Nanobody variants against a bacterial DUF2185 protein

The target was a bacterial DUF2185 domain-containing protein, possibly represented here by a single domain.

Target sequence: MKQPGPFEDPENVVVITIDRIMKRESPTLYVTHDEDDGTWQFLDGGEVKEEEARLLSLKEMVNIDPSLTQLSDLPLGWIAWRDNQYSEWIRAQR

Starting nanobody (VHH) sequence: EVQLVESGGGVVQPGGSLRLSCAASGFAVRNRINYWYRQAAGIERELIASISYGDETDYVDSVKGRFTISRDNSENTMYLQMNSLRAEDTGLYYCASLNLRPYGYGLRTLNYWGQGTLVTVSS

Numbering ran sequentially along each chain, without an antibody scheme. The site centred on the target's strands, including V14, I16 and A53 to S57, with neighbouring loops and helices supplying acidic residues such as D37, E47, E50 and E60. None of these nanobodies was made or tested, and all structures and binding effects were computed.

Round 1. Mutating P to K at position 102, in CDR3, was predicted to be beneficial. The proline had only grazed target V48 and E50, and the lysine made equally light contact with E47 and V48. Its positive charge probably suited this acidic area. Elsewhere, binder S50 gained a hydrogen bond to the backbone of target L55, and binder Y103 settled against target R94. This variant became the running best.

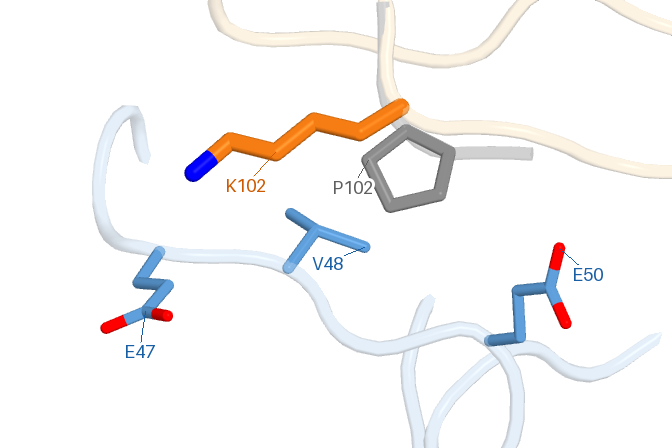
P to K at position 102 near target E47, V48 and E50, with the old side chain gray, the new one orange and target residues blue. Dashes in these pictures mark polar contacts in a single prediction; the description keeps to bonds found in a majority of the models.

Round 2. The mutation of L to H at position 107, also in CDR3, was predicted to be neutral. Leucine had touched target V48 and made a backbone hydrogen bond to Q41. The variant adopted a different pose, with histidine resting against target D37 and hydrogen bonding to it, which may have offset the lost contacts. The running best kept L107.

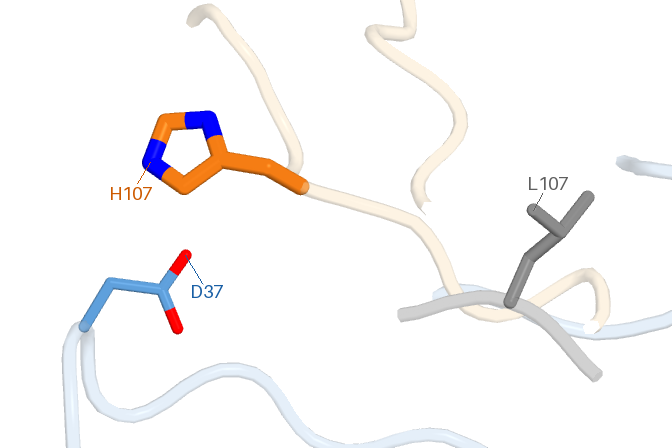
L to H at position 107 beside target D37, with the old binder laid onto the new pose.

Round 3. With L to Q at position 98, in CDR3, predicted affinity was far lower. Leucine had lain against target I16 and L55, whereas the variant could not be placed reliably. A polar amide was probably a poor partner for those hydrocarbon side chains.

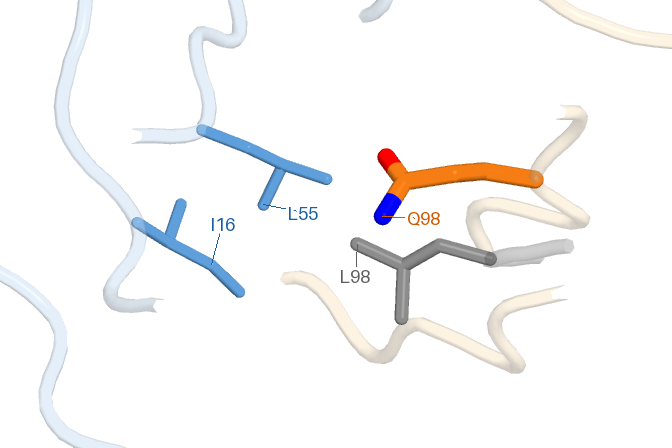
L to Q at position 98, with target I16 and L55.

Round 4. Changing Y to W at position 103, in CDR3, had a strongly negative predicted effect. Tyrosine had leaned on target R94, and no dependable complex emerged with tryptophan. The larger ring may not have fitted, though that contact alone hardly explained so large a loss.

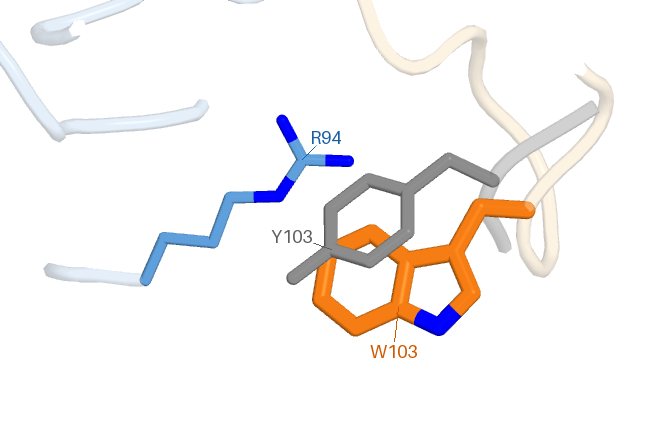
Y to W at position 103, beside target R94.

Round 5. Predicted affinity was higher with E to V at position 56, in CDR2. Glutamate had formed a salt bridge with target R54, but also sat near the negatively charged target D19. Valine lost the bridge while staying against R54, which suggested that relieving the repulsion mattered more. Binder K102 also gained a salt bridge with target E47. V56 joined K102 in the running best.

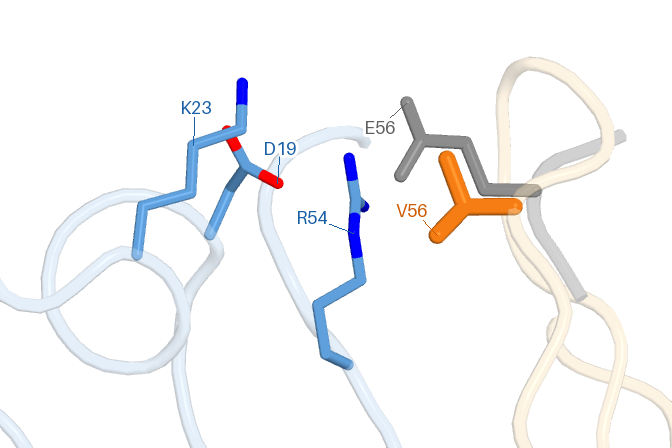
E to V at position 56, with target D19, K23 and R54.

Round 6. L to R at position 100, in CDR3, was predicted to be highly deleterious. Leucine had only brushed target I16, E50 and A53, yet the arginine variant had no well-defined binding position. Despite the nearby glutamate, a long charged side chain apparently did not suit this partly nonpolar spot.

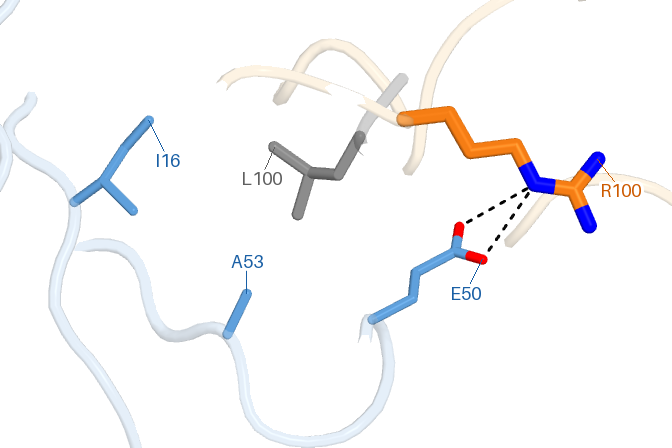
L to R at position 100, with target I16, E50 and A53.

Round 7. The predicted effect of Y to R at position 35, in CDR1, was sharply negative. Tyrosine had covered target V14 and L55, and with arginine the arrangement of the complex became uncertain. Burying a charge against these hydrophobic residues would probably have been costly.

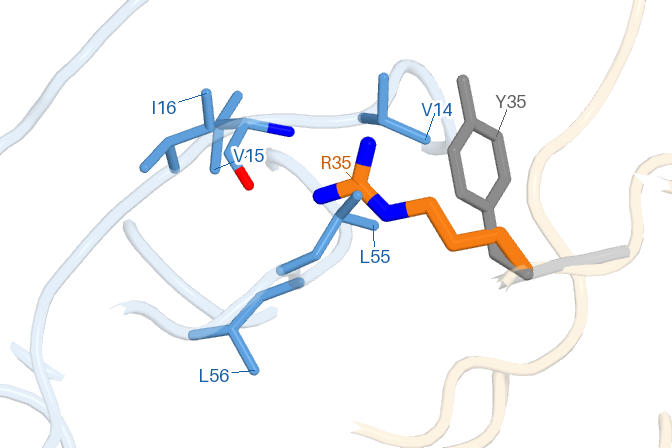
Y to R at position 35, overlaid on the earlier pose, with target V14, I16 and L55.

Round 8. Mutating I to W at position 33, in CDR1, gave much lower predicted affinity. Isoleucine had fitted against target A53 and L55, while the variant yielded no trustworthy pose. Since tryptophan is also hydrophobic, its bulk or shape was the likely problem.

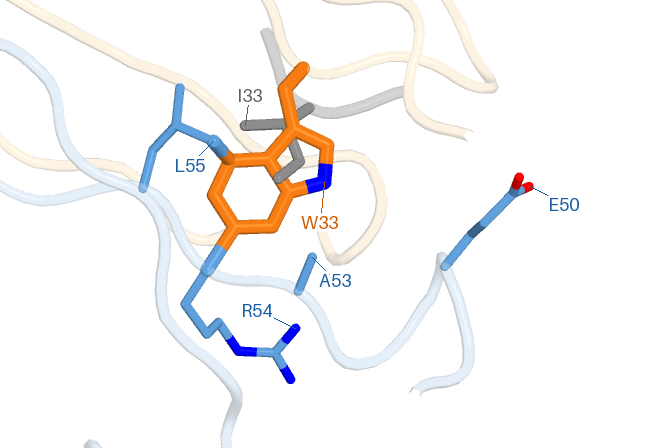
I to W at position 33, with target E50, A53, R54 and L55.

Round 9. I to K at position 33 was predicted to be severely deleterious. No reliable interface replaced the isoleucine's contacts with target A53 and L55. Together with the previous round, this suggested that the position needed a side chain both nonpolar and moderate in size.

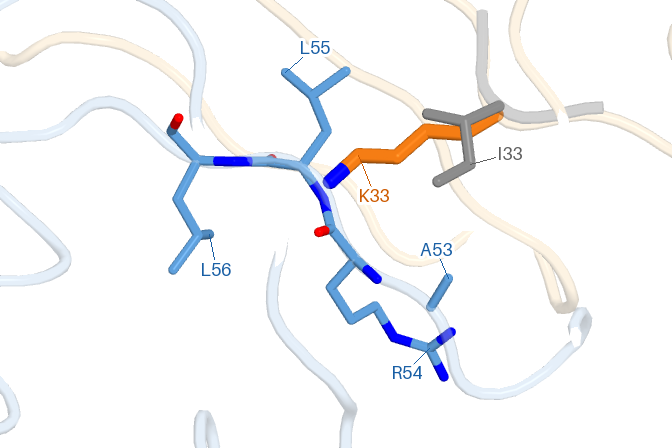
I to K at position 33, overlaid on the earlier pose, with target A53 to L56.

Round 10. For Y to E at position 105, in CDR3, the predicted effect was large and negative. Tyrosine had rested against target Y30, but the variant's placement was unresolved. Glutamate offered less nonpolar surface to that ring, and its charge may have been unwelcome at an acidic site.

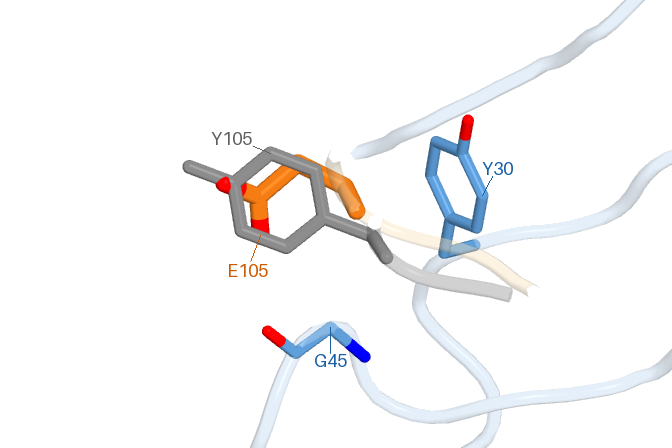
Y to E at position 105, with target Y30 and G45.

Round 11. Predicted affinity was far lower after mutating S to M at position 52, in CDR2. Serine had made only glancing contact with target A53, R54 and L55, and the methionine variant lacked a convincing fit. There may have been room for only a small side chain beside this strand.

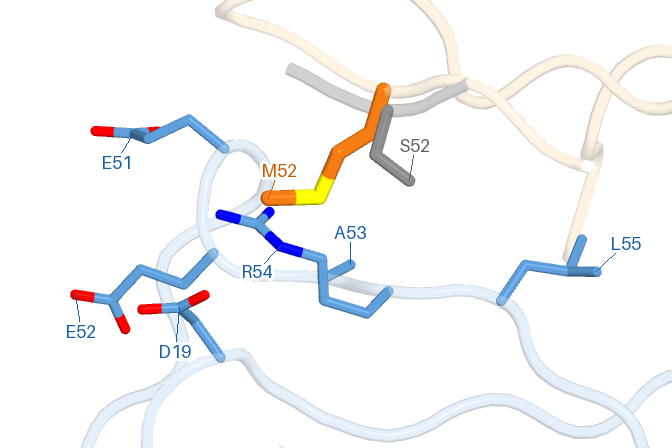
S to M at position 52, overlaid on the earlier pose, with target D19 and E51 to L55.

Round 12. K to V at position 102 was predicted to be strongly deleterious. It removed the charge that had paired with target E47 and left the pose in doubt. The lost salt bridge was an incomplete explanation, because the starting proline had lacked it too. Valine, which branches close to the backbone, may also have disturbed the loop's shape.

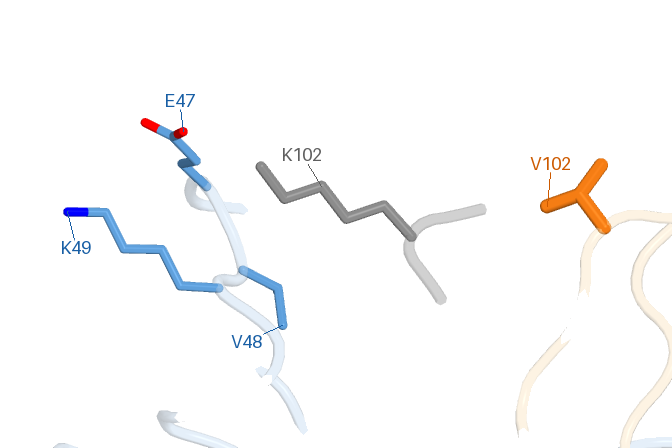
K to V at position 102, overlaid on the earlier pose, with target E47, V48 and K49.

Round 13. The mutation of T to R at position 109, in CDR3, had a very negative predicted effect. In the running best, threonine had sat against target I16; arginine's contacts could not be assigned with confidence. Crowding may have outweighed any attraction to the target's nearby aspartates.

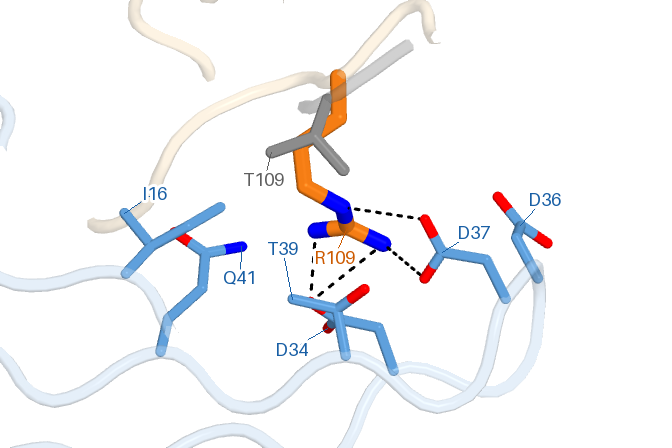
T to R at position 109, with target I16, D34, D36, D37 and Q41.

Round 14. With L to E at position 100, predicted affinity was much lower. Leucine's light contacts with target I16, E50 and A53 gave way to an ill-defined complex. Repulsion from E50 might have contributed, but arginine had also fared badly, pointing to the loss of leucine as the shared cause.

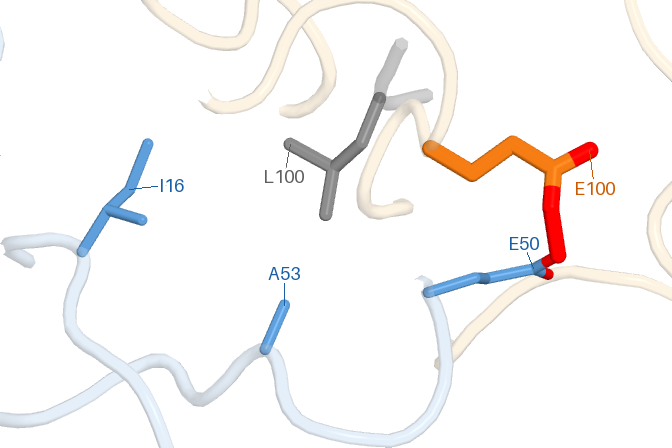
L to E at position 100, with target I16, E50 and A53.

Round 15. L to N at position 100 was predicted to be highly deleterious. Even this uncharged replacement left no credible pose where leucine had approached target I16, E50 and A53. Leucine's hydrophobicity therefore seemed important, perhaps for supporting CDR3, as its slight target contacts did not explain such sensitivity.

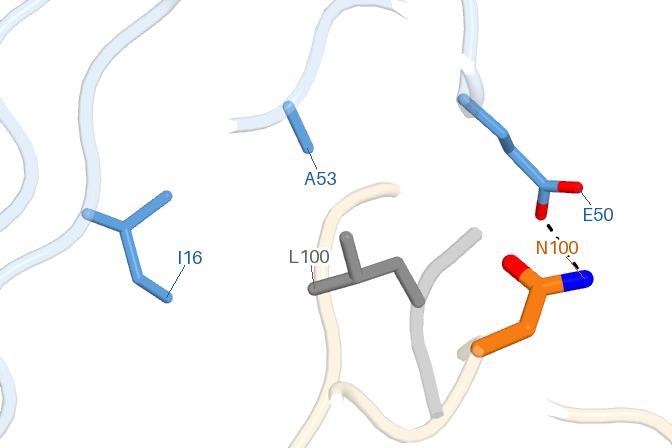
L to N at position 100, with target I16, E50 and A53.

Round 16. The predicted effect of L to N at position 107 was strongly negative. Leucine had met target V48 and formed a backbone hydrogen bond to Q41, whereas the variant could not be positioned with any certainty. The small polar side chain probably gave up nonpolar contact without finding an alternative, as histidine had at target D37.

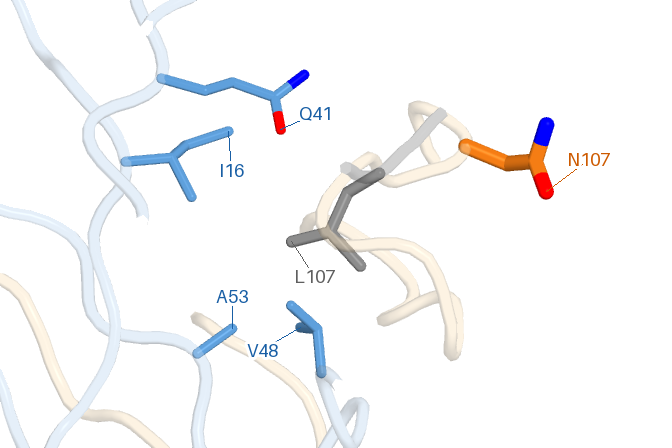
L to N at position 107, overlaid on the earlier pose, with target I16, Q41, V48 and A53.

Round 17. With L to F at position 107, predicted affinity was far higher. Phenylalanine kept the backbone hydrogen bond to target Q41 and the contact with V48, and also reached I16, I18, K49 and A53. The ring appeared to fill a largely hydrophobic pocket that leucine had only partly occupied. Binder L100 also closed against target A53, and binder Y105 against target G45. F107 was carried into the running best.

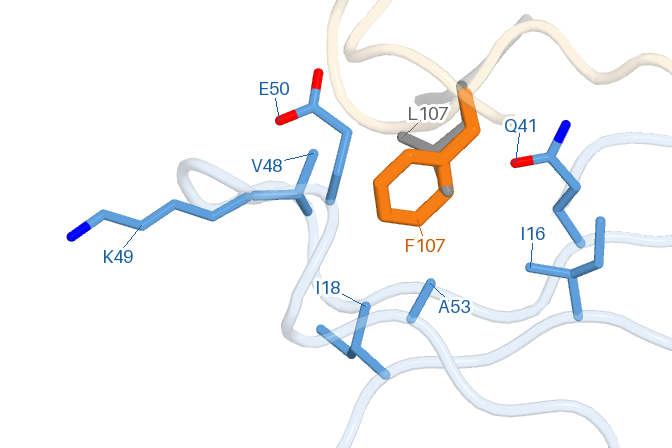
L to F at position 107, with target I16, I18, Q41, V48, K49 and A53.

Round 18. Y to I at position 105 was predicted to be deleterious. Both side chains contacted target Y30 and G45, so a change of partners did not account for the loss. A flat aromatic ring may have matched that surface better than a branched chain. The running best kept Y105.

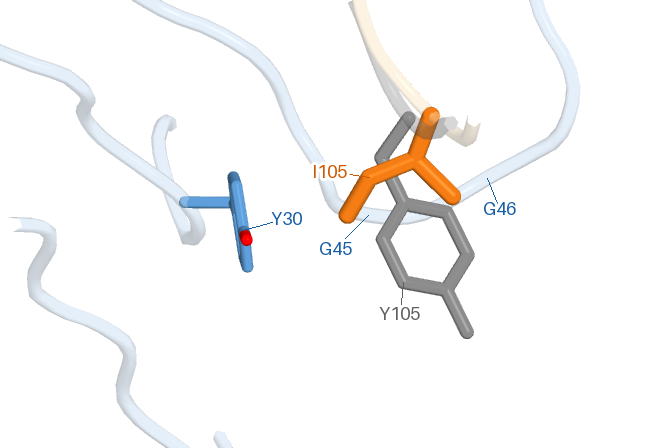
Y to I at position 105, with target Y30, G45 and G46.

The best design overall combined E to V at position 56, P to K at position 102 and L to F at position 107. Its interface was modelled with confidence, and its predicted affinity was far higher than that of the starting nanobody.

Final sequence: EVQLVESGGGVVQPGGSLRLSCAASGFAVRNRINYWYRQAAGIERELIASISYGDVTDYVDSVKGRFTISRDNSENTMYLQMNSLRAEDTGLYYCASLNLRKYGYGFRTLNYWGQGTLVTVSS

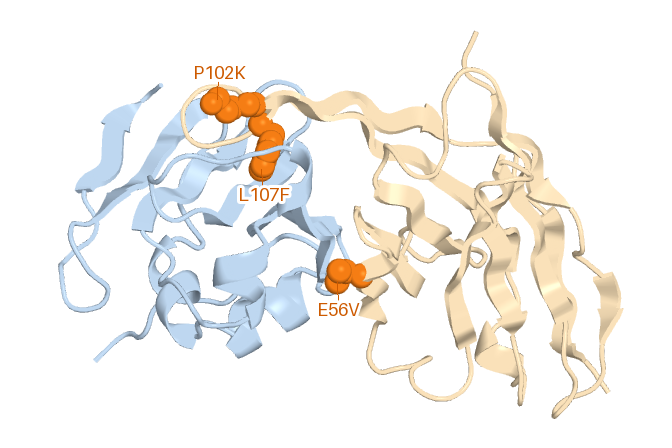
The final complex, with the target pale blue, the binder pale orange and the side chains that differed from the start as orange spheres.

Against this target, the predictions favored a closely fitted hydrophobic centre. It comprised an aromatic binder F107 among target I16, I18, V48 and A53, with binder I33, Y35, L98 and L100 covering target I16, A53 and L55. Around it, they favored tyrosines at binder positions 103 and 105, against target R94 and Y30, and small side chains at 52 and 109. At the acidic margins, they preferred lysine at binder position 102, near target E47, and an uncharged valine at 56, near target D19 and R54. They disfavored charges or polar amides in the hydrophobic centre, extra bulk at binder positions 33, 52, 103 and 109, valine at 102, and loss of the aromatic ring at 105.